Shaping a nanobody against a bacterial carrier domain

The target is a bacterial carrier domain-containing protein, and the sequence here may be just one domain of it.

Target sequence: MKNQDILNKVATSFSRVLEHNNFTLTESTTANDVDGWESITHMMIISDIEKSFNIKFKLMDLMNMDTVGDLIKAIDKELNAIHS

The binder is a nanobody of 125 residues, numbered sequentially along the chain and not by an antibody scheme.

Starting sequence: QVQLVESGGGLVQAGGSLRLSCAASGSTSRILIMGWYRQAPGKQRELVAAILIDGSTTYADSVKGRFTISRGNAKNTVYLQMNSLSVEDTAVYYCAAKPVMQGRLGPDDEFNLYWGQGTQVTVSS

Predicted starting complex, target first:
Amino acid sequence: MKNQDILNKVATSFSRVLEHNNFTLTESTTANDVDGWESITHMMIISDIEKSFNIKFKLMDLMNMDTVGDLIKAIDKELNAIHS
Amino acid sequence: QVQLVESGGGLVQAGGSLRLSCAASGSTSRILIMGWYRQAPGKQRELVAAILIDGSTTYADSVKGRFTISRGNAKNTVYLQMNSLSVEDTAVYYCAAKPVMQGRLGPDDEFNLYWGQGTQVTVSS
Repeated sequence: MKNQDILNKVATSFSRVLEHNNFTLTESTTANDVDGWESITHMMIISDIEKSFNIKFKLMDLMNMDTVGDLIKAIDKELNAIHS
Repeated sequence: QVQLVESGGGLVQAGGSLRLSCAASGSTSRILIMGWYRQAPGKQRELVAAILIDGSTTYADSVKGRFTISRGNAKNTVYLQMNSLSVEDTAVYYCAAKPVMQGRLGPDDEFNLYWGQGTQVTVSS
């Protein structure tokens, strides 16, 4: 799955959880760029992504995410693990 | 900004127990992770334990089964219960907090965290 395809699905998860679309996600996007993205909604977004991609993030990867780019890399890593 | 205040350090006999506390203040609604690092003299600072907002925890292998991290009722306070202490646990213990995806907090901070001032734990034999 290409990074843009991953990003598009991630944006859908953000919109579903945050209940608005007033953002543009890039690999450098941070929580300051997206209204309503706080610690509780973050974990809801993570849960929605896990369901949407049928993956489970490792705790250390969740702890090391600083940007949307890191989230995309972690999704890609987990997708490769289940398909290899 | 987030401010972190540690307490509970001190001197303890080997085999004993100690409980550390850390209270966060400031912009706490975005704190995703709180945890404890330690630094012994001449050593690099290392992760001891961390807890995510959903209650998930991780521990350094050297402390598994002996240390327990937990959250207080207000969720802006974390505790580290340290049991079966040994001389090798002697270090300055730092409270740390990671906000939801704020980007790099500084160019050279490999942990990318807010830090407390530290509290000394000394284990005597």

The site on the target is made of helices and neighboring loops. It offers nonpolar side chains such as W37, M43, L59 and M63 alongside polar ones such as S39, H42 and the acidic D66. Nothing here is measured in a lab: every structure is predicted, and every effect is judged by computation. Each candidate makes one or more swaps in the best design so far and is compared with it.

We begin in the binder's CDR3 loop, where V100 rests against the target's A31, W37, E38, S39 and H42. Is V100W better, worse or the same for binding? Worse, the prediction says, so valine stays. Tryptophan keeps the other neighbors but loses H42, and the binder's I53 comes away from the target's S39. The large ring probably cannot settle where valine does.

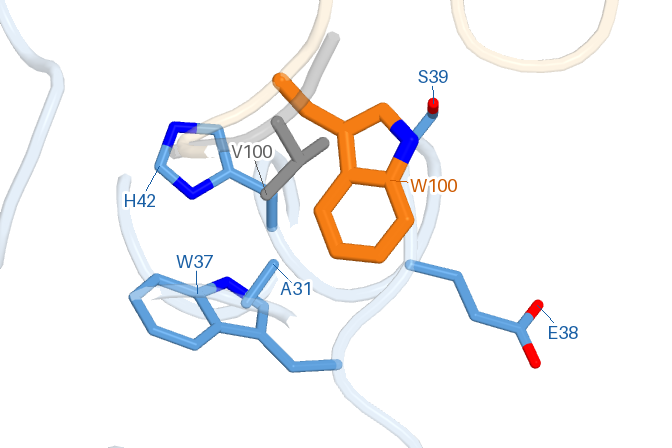
V100W beside target A31, W37, E38, S39 and H42, with the old side chain in gray, the new one in orange and target residues in blue. Here and below, any dashes link polar atoms that lie close in one sampled model; only those that persist from model to model count as bonds in the text.

Farther along CDR3, L113 makes no lasting contact with the target. How would you rate L113R? Most likely beneficial to predicted binding, and it is carried forward. The arginine forms a hydrogen bond to the backbone of the target's M63. Its long reach and polar tip seem to put an idle position to work.

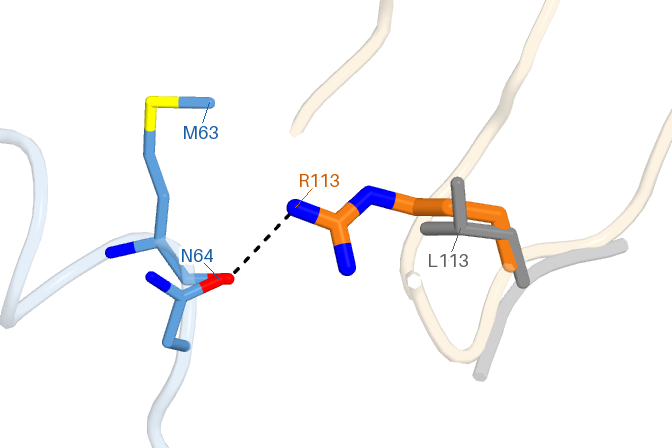
L113R with target M63 and N64.

Return to the binder's V100, still lying against the target's A31, W37, E38, S39 and H42. Does V100D lose or gain affinity? It loses a great deal of predicted affinity, and the complex can no longer be placed with confidence. A plausible reason is that aspartate is costly to strip of water and brings a negative charge near the target's E38.

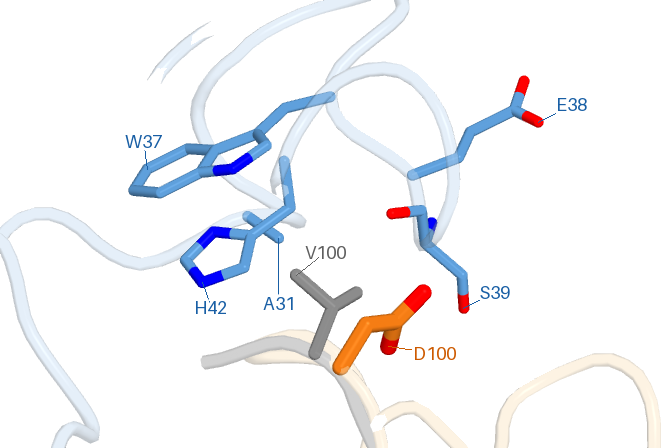
V100D with target A31, W37, E38, S39 and H42.

Now take T58W+M101F+N112R. In CDR2, T58 touches the target's L59 and M63. In CDR3, M101 shares a backbone hydrogen bond with the target's A31 and nestles among its W37, H42, M65, D66 and T67, while the binder's N112 hydrogen-bonds to that same D66. Would you call this a gain, a loss or neutral? A predicted gain, and all three swaps are kept.

W58 adds the target's M60 to its neighbors. F101 holds the methionine's contacts and also reaches the target's V68, and R112 lies against D66 without the earlier hydrogen bond. Some contacts fade, including that of the binder's V100 with the target's W37. The aromatic rings may cover the nonpolar surfaces more fully, but the swaps arrive together and none can take the credit alone.

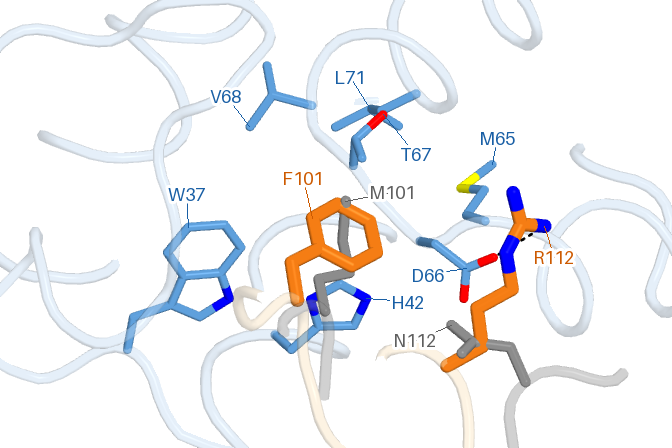
M101F and N112R with target W37, H42, M65, D66, T67, V68 and L71.

In this new design, the binder's V100 meets the target's A31, S39 and H42. Where does V100P belong: stronger binder, weaker binder or no change? A much weaker binder, as modelled. Proline touches the target's W37, E38 and H42, and the binder's R30 loses its packing against the target's A31 and E38. Fresh contacts, including a backbone hydrogen bond from the binder's G103 to the target's D66, do not make up the difference. Proline's rigid backbone may bend the loop unfavorably.

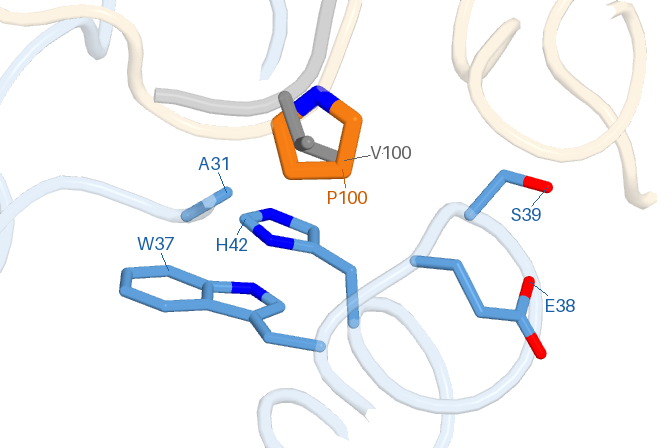
V100P with target A31, W37, E38, S39 and H42.

Next door, the binder's F101 bonds through its backbone to the target's A31 and occupies a pocket of W37, H42, M65, D66, T67 and V68. Is F101A better than the best design so far, worse or the same? Far worse, by prediction. Alanine only grazes the target's A31 and N32, and the backbone bond goes along with the pocket contacts. This suggests that a large nonpolar side chain anchors the loop here.

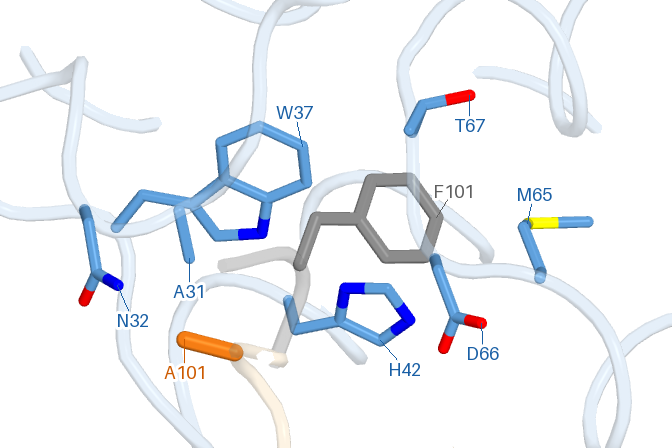
F101A with target A31, N32, W37, H42, M65, D66 and T67.

Consider S56A+F101R+R112K. S56 in CDR2 brushes the target's L59, F101 sits in its pocket, and R112 leans on the target's D66. How would you rate this set? Most likely very harmful to predicted binding, and no reliable bound arrangement emerges. A charge in the largely nonpolar pocket is the natural suspect, though this candidate cannot separate it from the other swaps.

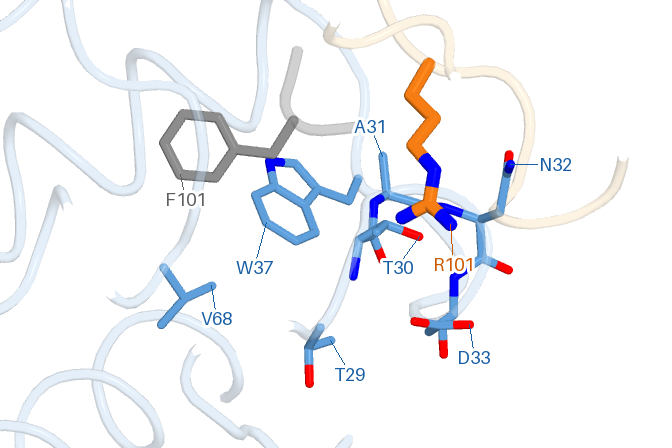
F101R laid onto the earlier design's pose, with target T29, T30, A31, N32, D33, W37 and V68.

D108 in CDR3 has no persistent partner on the target. Does D108G lose or gain affinity? Neither: predicted affinity is about the same, and aspartate stays. Glycine finds no partner either, so this side chain probably matters little to the interface.

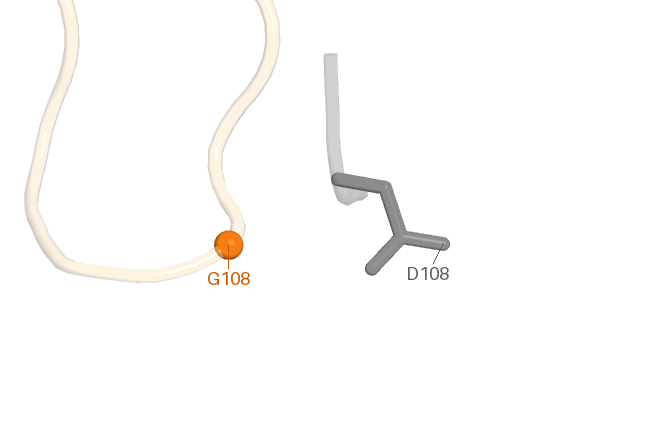
D108G, with no target residue near enough to be drawn.

G103, also in CDR3, just skims the target's T30. Is G103E a gain, a loss or neutral? About neutral in the prediction, and it is not adopted. Glutamate skims T30 too, while elsewhere the binder's I53 picks up the target's M43. The position seems to lie at the rim, where an added side chain can stay in water.

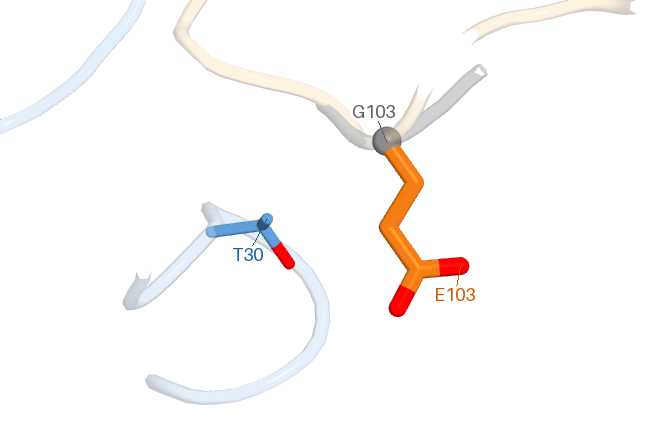
G103E with target T30.

Back at the binder's V100, the target neighbors are A31, S39 and H42. Would you sort V100F as a stronger binder, a weaker binder or no change? A far weaker binder, as computed. The ring keeps those neighbors and adds the target's W37 and E38, but the binder's R30 loses E38 and its W58 loses the target's L59. As with tryptophan, bulk here may push other parts of the binder out of place. Touching more residues need not mean fitting better.

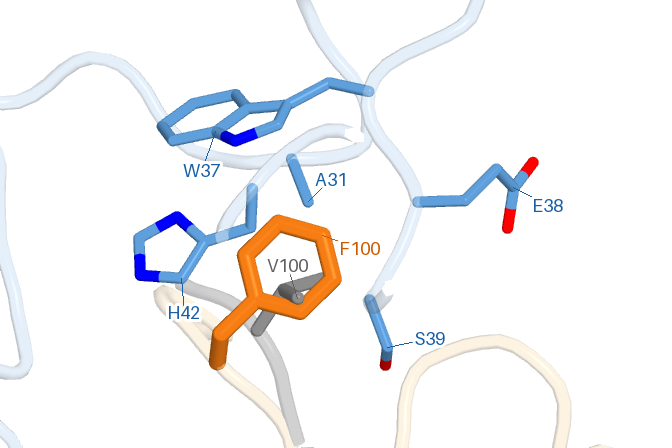
V100F with target A31, W37, E38, S39 and H42.

F101K replaces the binder's ring that lies among the target's W37, H42, M65, D66, T67 and V68. Is it better, worse or the same? Far worse in predicted binding, with the placement too uncertain to read contacts from. Since this swap stands alone, it supports the idea that the pocket resists a charged side chain, even with the acidic D66 close by.

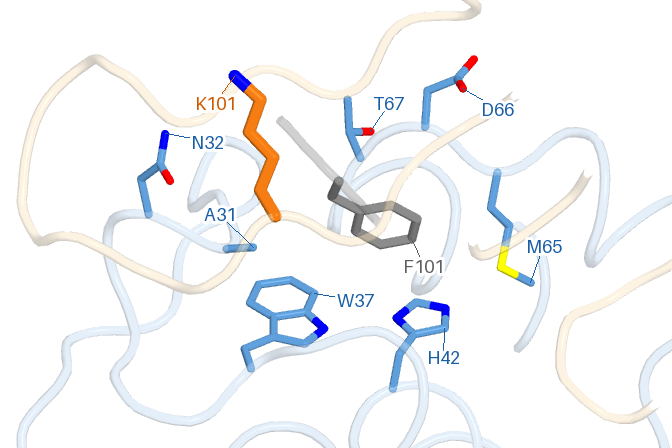
F101K laid onto the earlier design's pose, with target A31, N32, W37, H42, M65, D66 and T67.

Take D54Q+K98Y+R113L. D54 in CDR2 lightly touches the target's M43. In CDR3, K98 forms a salt bridge with the target's D66 and a hydrogen bond to its M65 backbone, while R113 at this stage only brushes the target's M63 and N64. What rating would you give it? Most likely very harmful to predicted binding.

Q54 settles against M43 and Y98 against M63, but the lysine's polar bonds vanish and L113 has no stable contact. The binder's L52 and W58 also lose the target's M63. Giving up the positive charges near D66 is a likely cause, although no single swap is isolated.

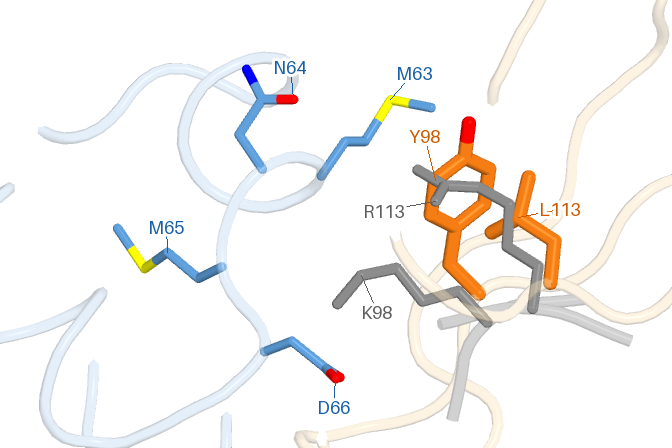
K98Y and R113L with target M63, N64, M65 and D66.

In CDR2, L52 presses on the target's L59 and M63. Does L52A lose or gain affinity? It gains predicted affinity and becomes the best design so far. Alanine hardly reaches L59, and the binder's W58 loses M63. However, I33 in CDR1 now meets the target's L59 and L62, and the binder's framework residue L47 meets the target's M60. Trimming the leucine may let the surrounding surfaces close together.

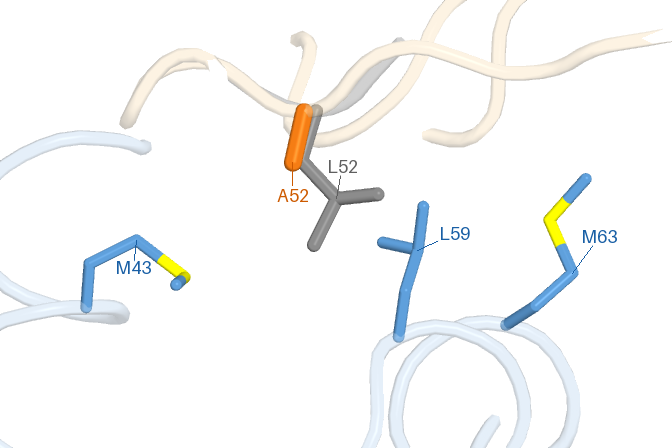
L52A with target M43, L59 and M63.

The binder's I33 now lies against the target's L59, L62 and M63. Would you label I33Y a gain, a loss or neutral? A predicted loss, so isoleucine stays. Tyrosine touches the same residues, while the target's M63 gains contact with the binder's A50 and loses it with L47. These contacts do not clearly explain the result, though a larger ring with a hydroxyl may suit this nonpolar patch less well.

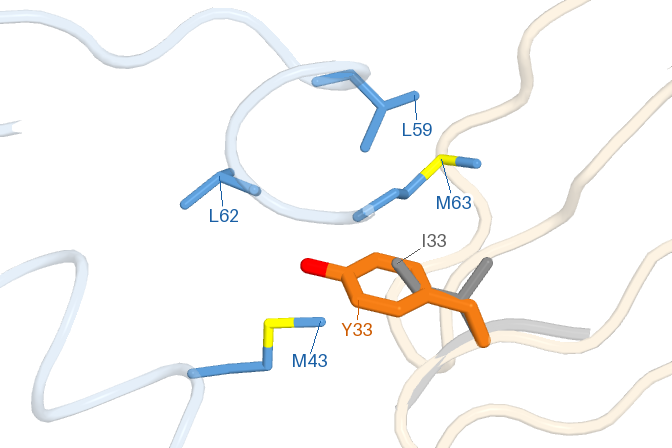
I33Y with target M43, L59, L62 and M63.

F111 in CDR3 makes only glancing contact with the target's D66. Does F111R give a stronger binder, a weaker binder or no change? Essentially no predicted change, and the swap is left out. Arginine forms no lasting contact with the target. A positive charge near D66 presumably helps only when it is positioned to engage it.

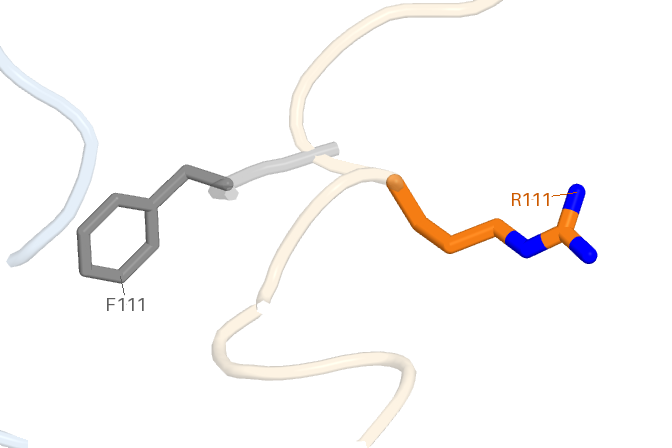
F111R, with the old binder laid onto the new pose and no target residue near enough to be drawn.

Consider I31V+K98V+F101N. I31 in CDR1 grazes the target's S39. The binder's K98 touches the target's M63 and bonds to its M65 backbone and D66, and F101 fills its pocket, now including the target's L71. Is this candidate better, worse or the same? Far worse by prediction, with no dependable placement on the target. Removing both the charge and the ring plausibly undoes the hold of CDR3, but each swap's share is unknown.

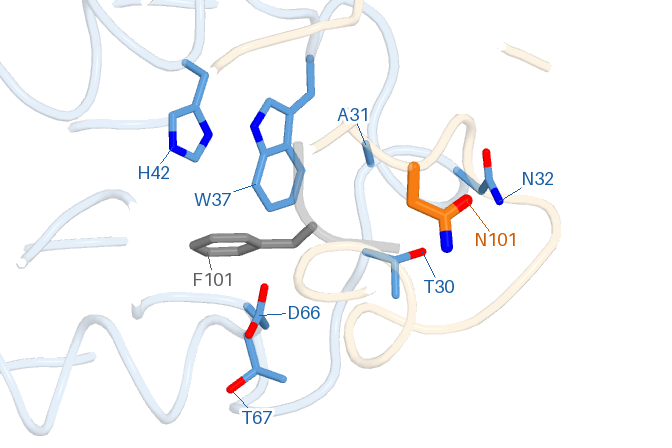
F101N laid onto the earlier design's pose, with target T30, A31, N32, W37, H42, D66 and T67.

The best design overall carries L52A+T58W+M101F+N112R+L113R. It is predicted to bind far better than the starting design, and its interface is modelled with confidence.

Final sequence: QVQLVESGGGLVQAGGSLRLSCAASGSTSRILIMGWYRQAPGKQRELVAAIAIDGSTWYADSVKGRFTISRGNAKNTVYLQMNSLSVEDTAVYYCAAKPVFQGRLGPDDEFRRYWGQGTQVTVSS

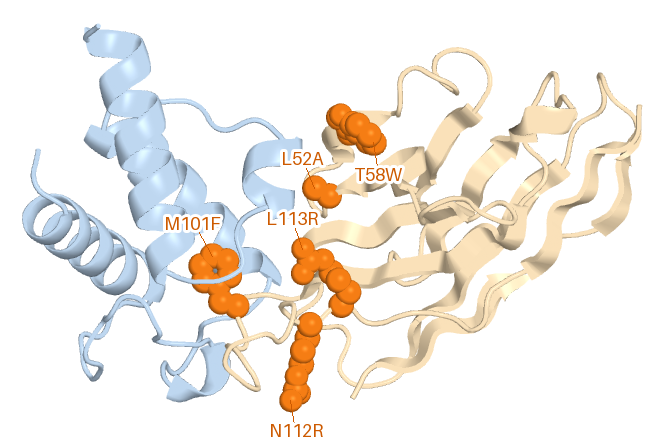
The whole final complex, with the target in pale blue, the binder in pale orange and the side chains that differ from the start as orange spheres.

So what does this target want from a binder? The predictions favor a large nonpolar side chain at binder position 101, where phenylalanine fills the target's pocket around W37, H42, V68 and L71 and bonds through its backbone to A31. Beside it, they favor compact valine at 100 over every replacement tried. The favored design also sets the positive K98 and R113 in salt bridges with the target's D66, each with a hydrogen bond to nearby target backbone.

Against the target's L59, M60, L62 and M63, the predictions favor a nonpolar face of binder I33, L47 and W58, with small alanine at 52. The binder's S29, R30, L32 and I53 hold the target's stretch from A31 to M43, though no swap tests them. The swaps tried at binder positions 103, 108 and 111 make little difference. What the predictions advise against is aromatic bulk, aspartate or proline at 100, a tiny or charged residue at 101, tyrosine at 33 and, less certainly, removing the positive charges that face the target's D66.